Target sequence: MNRSNTDFHKAVLDSMHEIYIKKNADYGNSFEDQFREYGILSSIIRLDDKMKRLKQLSVNEAKVKDESIADTLLDLANYAVMTVMALEKHQKLE

Starting binder sequence: SPREELQQFYDALRDTHASLTAFVDDLAAAVDAEERAHPGDVPPAIRKQRKYVDLAREILALMRALLDEIKAILDQ

Modelled complex:
Amino acid sequence: MNRSNTDFHKAVLDSMHEIYIKKNADYGNSFEDQFREYGILSSIIRLDDKMKRLKQLSVNEAKVKDESIADTLLDLANYAVMTVMALEKHQKLE
Amino acid sequence: SPREELQQFYDALRDTHASLTAFVDDLAAAVDAEERAHPGDVPPAIRKQRKYVDLAREILALMRALLDEIKAILDQ
Repeated sequence: MNRSNTDFHKAVLDSMHEIYIKKNADYGNSFEDQFREYGILSSIIRLDDKMKRLKQLSVNEAKVKDESIADTLLDLANYAVMTVMALEKHQKLE
Repeated sequence: SPREELQQFYDALRDTHASLTAFVDDLAAAVDAEERAHPGDVPPAIRKQRKYVDLAREILALMRALLDEIKAILDQ
């Protein structure tokens, strides 16, 4: 159902935003600093790290808190969005 | 160059999307099998794994939308 999928999509975006705000408050703008210093390579490394984390979590399901899988999925999505944001800022500055 | 960087990111995101798809497909198959084995009485752990599958599918849709946007820029 398109309407149901739209509501679910919004809920996922809200969860991503909550995590983004919390981590930004805890760690500052370290992503933007690393992107400014290393460019797109920093984003590629973060995506790879999160994917490796998911594979590791699936191997140890009995020993890992369930929220770790959801957090890792939402982190992965946030890094993709944050990279697009950084690329657009980079284009405007140049 | 900015175009080369965008292409590199597109390639990495496409590869990540494929890896997440494979991960989700494997998890979904396992969840499907467990649900069939316990009709009407799905264990709580399996119900939680279904929620992870649903979440990951939505993230894949988001990643696909981003890939499409980037591809459109690269094709200009």

The target is a bacterial nucleotide modification associated domain-containing protein. The site is a largely helical, hydrophobic surface that includes Phe8, Val12, Ile40, Leu47, Met51 and the stretch from Ile69 to Glu88. The binder is a 76-residue minibinder that begins with no reliable placement on the target. Each round applies swaps to the parent, the best design so far. All structures and binding effects are computed, not measured, and may be mistaken.

## Round 1

The thing to know about Ile46 to Thr with Tyr52 to Asp is that the pair greatly strengthens the predicted interaction. The binder now takes a defined position, with its Asp52 against target Ile69, while Thr46 makes no consistent contact. Both swaps shrink a side chain and make it more polar, but their effects cannot be separated. This variant becomes the parent.

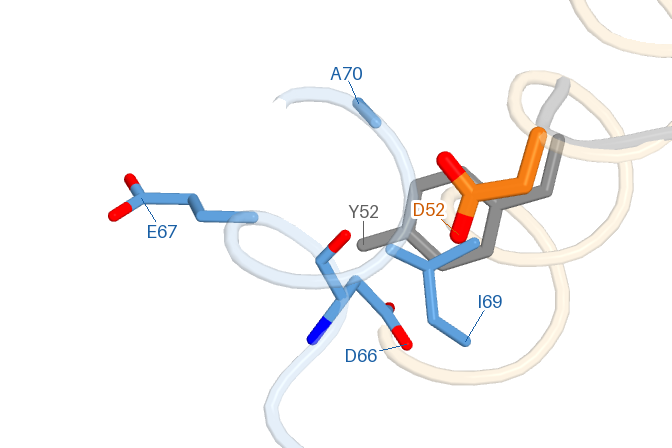
Tyr52 to Asp beside target Asp66, Glu67, Ile69 and Ala70, with the old side chain gray, the new one orange and target residues blue. Only one of the repeated predictions is pictured each time, with dashes for its possible hydrogen bonds; the text follows the consensus of the predictions, so the two can differ.

## Round 2

Phe23 to Asn, Asp52 to His and Glu58 to Tyr probably leave the binder holding far less tightly, going by the prediction. No dependable complex emerges. In the parent, Phe23 lies against target Leu54 and Ser58, Asp52 meets Ile69, and Glu58 rests on Phe8 and Val12 while hydrogen bonding to His9. Disturbing any of these could be responsible.

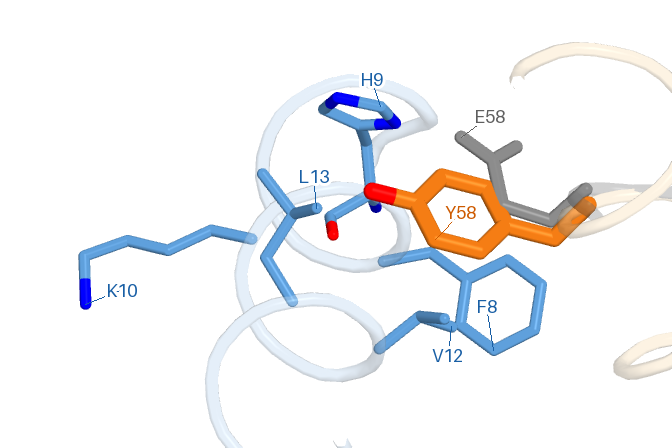
Glu58 to Tyr, overlaid on the parent's pose, near target Phe8, His9 and Val12.

## Round 3

With Asp52 to Ile and Glu58 to Tyr, predicted binding deteriorates sharply against the parent. The placement again becomes uncertain, even with binder Phe23 intact. Isoleucine might seem a natural partner for target Ile69, but any benefit could be masked by replacing the glutamate that bonds to target His9.

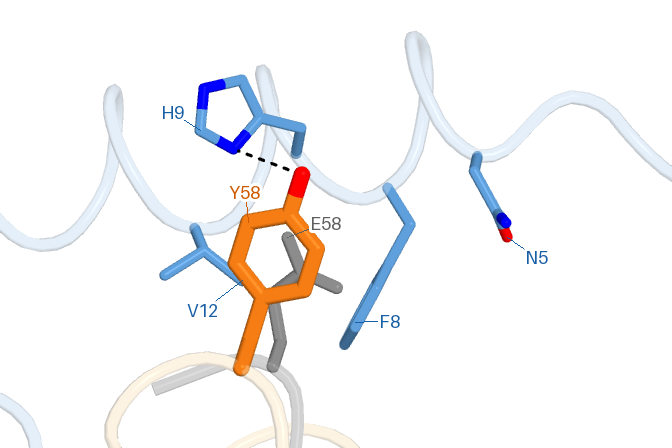
Glu58 to Tyr near target Asn5, Phe8, His9 and Val12.

## Round 4

The thing to know about Lys48 to Tyr with Gln49 to Ile is that it greatly weakens the modelled interaction. Neither position touches the target consistently, before or after, so the contacts do not explain the loss.

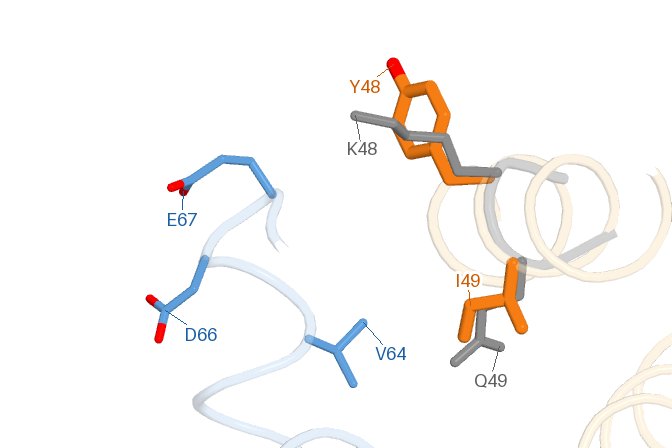
Lys48 to Tyr and Gln49 to Ile near target Val64, Asp66 and Glu67.

## Round 5

Asp26 to Glu with Asp52 to Tyr probably leaves a much looser complex, according to the model. Position 26 stays off the interface. The restored Tyr52 keeps the contact with target Ile69 and hydrogen bonds to the backbone of Asp66. Binder Phe23 gains target Met51, but binder Leu55 loses Leu74. The larger ring may shift how the helix sits, and the new hydrogen bond evidently does not rescue this variant.

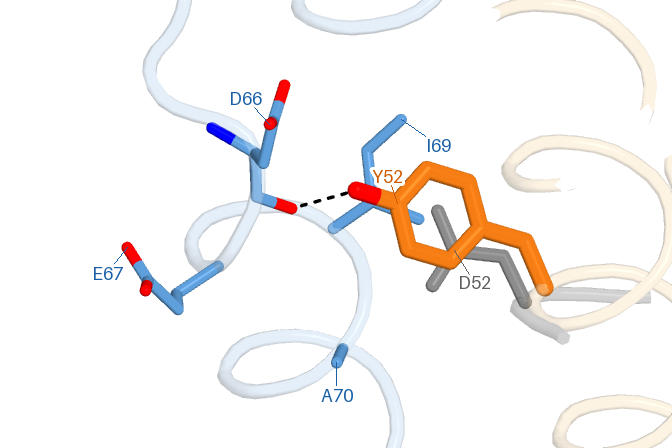
Asp52 to Tyr beside target Asp66, Glu67, Ile69 and Ala70.

## Round 6

After Phe9 to Tyr and Phe23 to Val, predicted binding falls far below the parent's. The model can no longer place the binder reliably. The parent's Phe9 sits among target Ile40, Leu47 and Thr83, and its Phe23 covers Leu54 and Ser58. One swap adds a hydroxyl in a greasy spot and the other removes much of a packing surface.

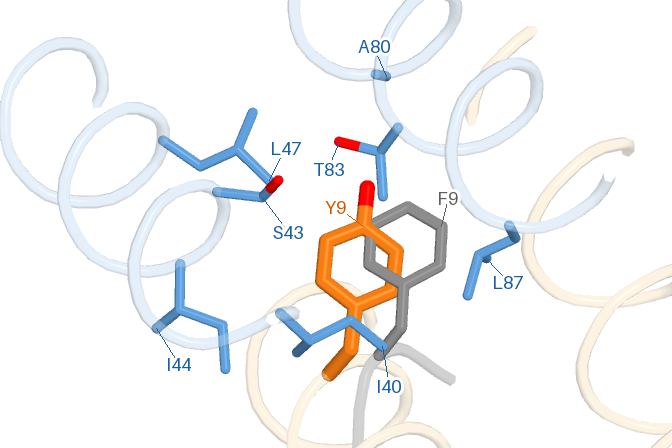
Phe9 to Tyr among target Ile40, Leu47, Ala80, Thr83 and Leu87.

## Round 7

The thing to know about Glu5 to Asn with Leu62 to Asn is its large predicted cost to the interaction. The binding mode becomes uncertain. Glu5 lies against target Ile40 in the parent, and Leu62 against Met16 and Val81. A short, polar amide is plausibly a poor substitute on these hydrophobic partners, especially for leucine.

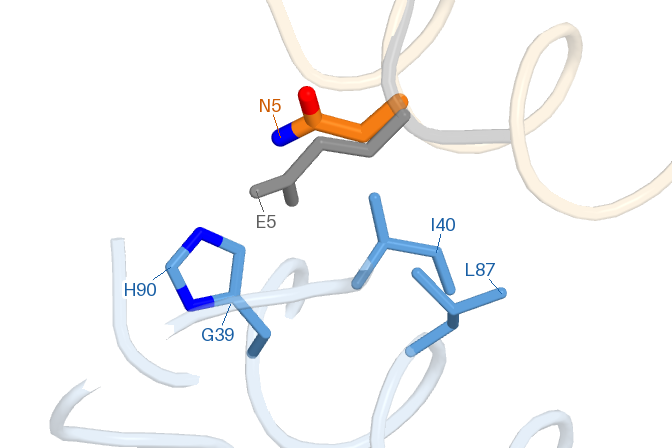
Glu5 to Asn, overlaid on the parent's pose, near target Gly39, Ile40, Leu87 and His90.

## Round 8

Leu13 to Val with Leu55 to Thr probably makes the binder grip much less tightly, as modelled. No clear pose survives. The parent's Leu13 only grazes target Leu47 and Ala80, whereas Leu55 nestles among Val12, Ala70, Leu73 and Leu74. That makes the smaller, more polar threonine the likelier culprit, though both swaps may also weaken the binder's helices.

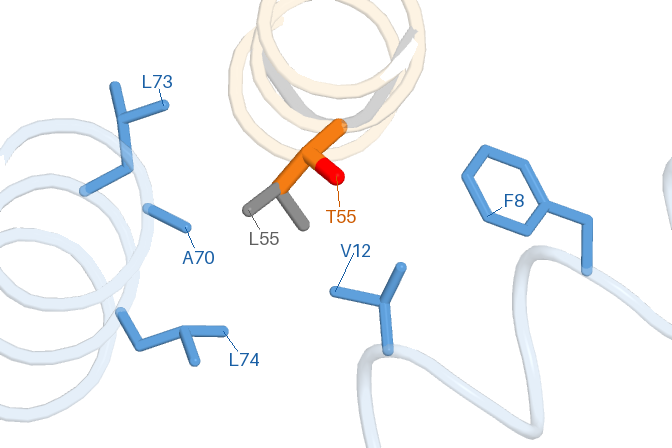
Leu55 to Thr among target Phe8, Val12, Ala70, Leu73 and Leu74.

## Round 9

With Glu5 to Gln and Ile59 to Val, predicted binding deteriorates versus the parent. Gln5 still meets target Ile40, and Val59 still meets Leu73 and Ala77. Binder Pro2 even gains target Gln91, and binder Thr16 gains Met51, so the contacts give no clear reason for the decline.

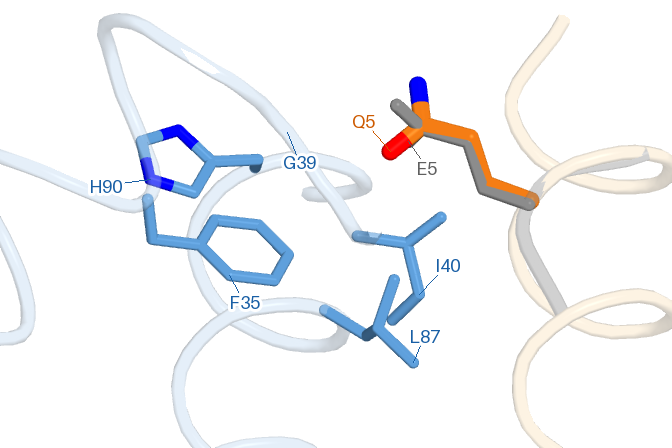
Glu5 to Gln near target Phe35, Ile40, Leu87 and His90.

## Round 10

The thing to know about Glu58 to Arg with Leu66 to Phe is that the computed interaction becomes far weaker. The binder has no trustworthy placement. Arginine reverses the charge beside target His9 and cannot accept a hydrogen bond as glutamate does. Phenylalanine may also be too bulky where Leu66 lies against target Ala80.

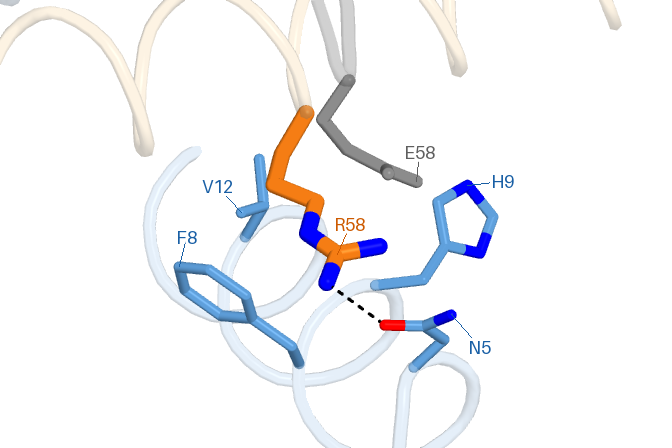
Glu58 to Arg near target Asn5, Phe8, His9 and Val12.

## Round 11

Glu5 to Pro with Met63 to Leu probably gives a tighter complex, the prediction suggests. Pro5 keeps the contact with target Ile40, and Leu63 reaches target Leu76, where methionine has no consistent contact. Binder Thr16 also picks up target Met51. Proline is nonpolar and often tolerated near the start of a helix, while leucine adds hydrophobic packing, so either could help. Both carry forward in the new parent.

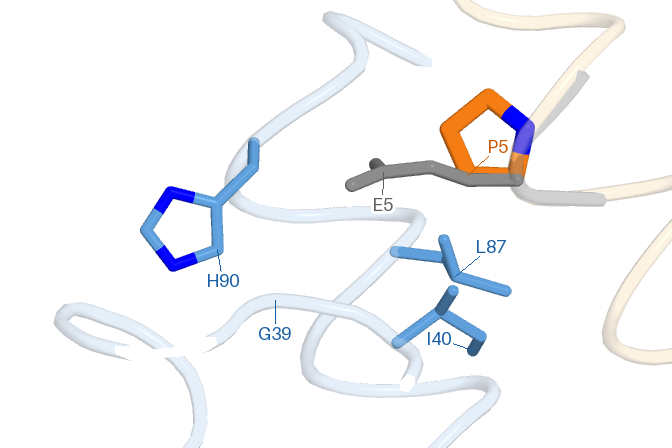
Glu5 to Pro near target Gly39, Ile40, Leu87 and His90.

## Round 12

With Leu27 to Met and Leu55 to Phe, expected binding drops steeply from the parent's level. Position 27 remains out of steady contact. Phe55 keeps leucine's target partners and adds Phe8, but binder Phe23 loses target Ile69. The ring may be too large for its pocket and push the neighbouring helix out of place.

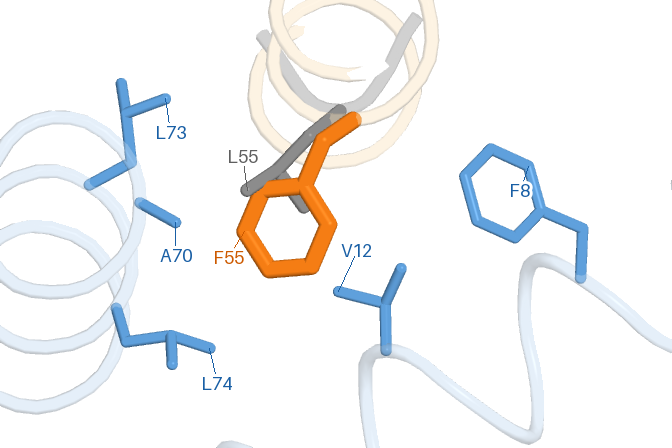
Leu55 to Phe among target Phe8, Val12, Ala70, Leu73 and Leu74.

## Round 13

The thing to know about Gln49 to Glu with Glu58 to Pro is that it severely weakens the predicted interaction. The pose is no longer well defined. Proline cannot make the parent's hydrogen bond to target His9, and in mid-helix it probably distorts the backbone. The other swap puts a negative charge where Gln49 brushes target Glu61.

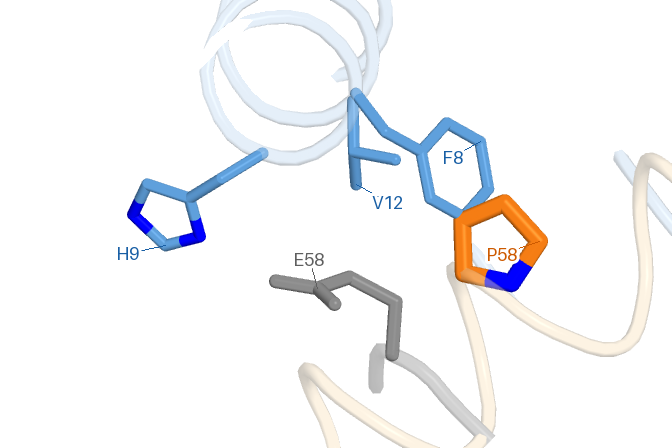
Glu58 to Pro, overlaid on the parent's pose, near target Phe8, His9 and Val12.

## Round 14

Pro2 to His, Lys48 to Val and Glu58 to Leu probably leave the binder far more loosely attached in the model. Position 2 moves from target Gln91 to Glu94, and position 48 trades a glancing contact with Lys65 for one with Ile69. Leu58 still lies on target Phe8, His9 and Val12 but loses the hydrogen bond, which hints that packing alone is insufficient here. Binder Ser19, Asp52 and Leu55 also lose target Met51, Ile69 and Leu74, respectively.

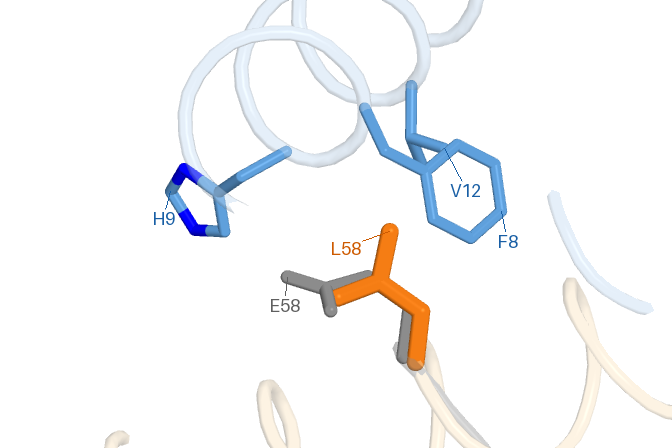
Glu58 to Leu beside target Phe8, His9 and Val12.

## Round 15

With Ile59 to Val, Ile70 to Leu and Ile73 to Lys, predicted binding improves over the parent. Val59 stays on target Leu73 and Ala77, and position 70 still has no steady contact. Binder Lys73 forms a salt bridge with target Glu88 where isoleucine makes no regular contact, and binder Leu66 gains target Val81. The charge pair is an appealing explanation, especially as Val59 also appears in the unsuccessful round 9, but it is not tested alone. All three swaps enter the parent.

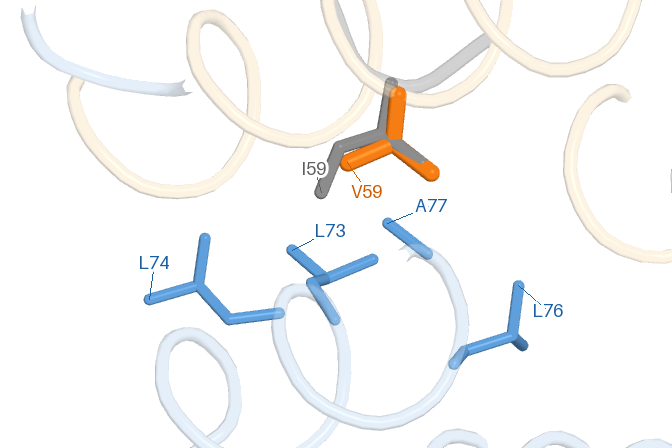
Ile59 to Val near target Leu73, Leu74, Leu76 and Ala77.

## Round 16

The thing to know about Phe9 to Tyr with Ala12 to Phe is that it leaves the predicted interaction about the same. Tyr9 keeps most of the old packing and hydrogen bonds to the backbone of target Ala80. Phe12 extends from target Ile44 to Leu47 and Asp48, and binder Gln8 gains Ile44. These gains may be offset as binder Thr16 and Leu20 lose target Leu76 and Leu73. Tyr9 is tolerated here, which casts more suspicion on Phe23 to Val in round 6. The parent is unchanged.

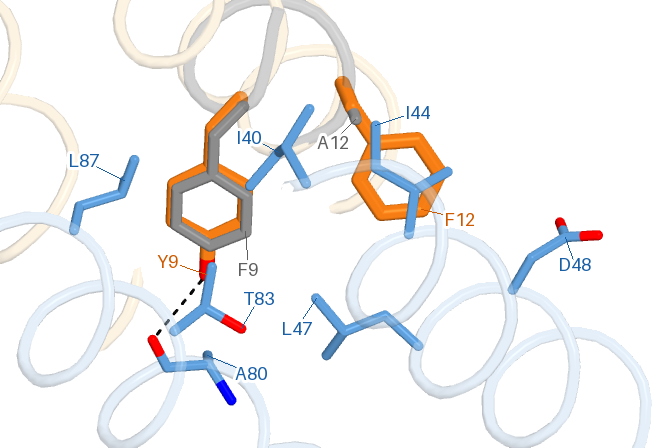
Phe9 to Tyr and Ala12 to Phe near target Ile40, Ile44, Leu47, Asp48 and Ala80.

## What the target wants

The best design is the round 15 variant, which keeps the swaps from rounds 1, 11 and 15. It has a confidently modelled interface and far better predicted binding than the start.

Final binder sequence: SPREPLQQFYDALRDTHASLTAFVDDLAAAVDAEERAHPGDVPPATRKQRKDVDLAREVLALLRALLDELKAKLDQ

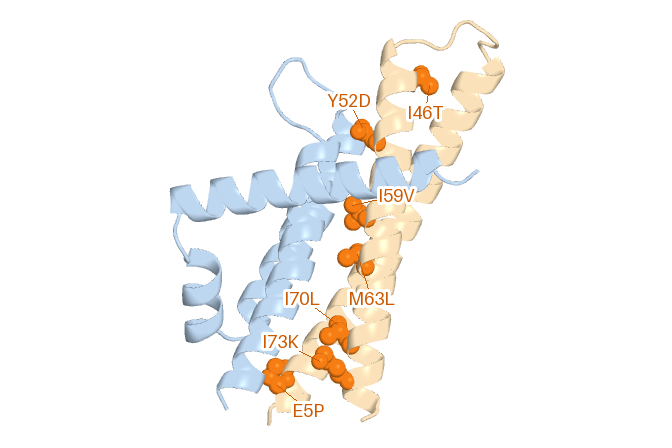
The final complex, with the target pale blue, the binder pale orange and side chains that differ from the start as orange spheres.

The predictions favor a hydrophobic face spread across both binder helices, although swaps always come in groups and single-position preferences are inferred. On the first helix, they favor proline at 5 against target Ile40, an aromatic ring at 9 among Ile40, Leu47 and Thr83, and phenylalanine at 23 over Leu54, Ser58 and Ile69. On the second, they favor medium-sized aliphatic residues: Leu55 among target Val12, Ala70, Leu73 and Leu74, Val59 on Leu73 and Ala77, Leu62 on Met16 and Val81, Leu63 on Leu76, and Leu66 on Ala80, Val81 and Val84.

Around this core, the predictions favor binder Asp52 beside target Ile69, Glu58 hydrogen bonded to target His9, and Lys73 paired with target Glu88. Every variant that replaces Asp52 or Glu58 fares far worse. Also disfavored are small or polar replacements at binder positions 23, 55 and 62, bulky rings at 55 and 66, and proline in mid-helix. Extra contacts are no guarantee of better predicted binding, particularly when packing is lost elsewhere.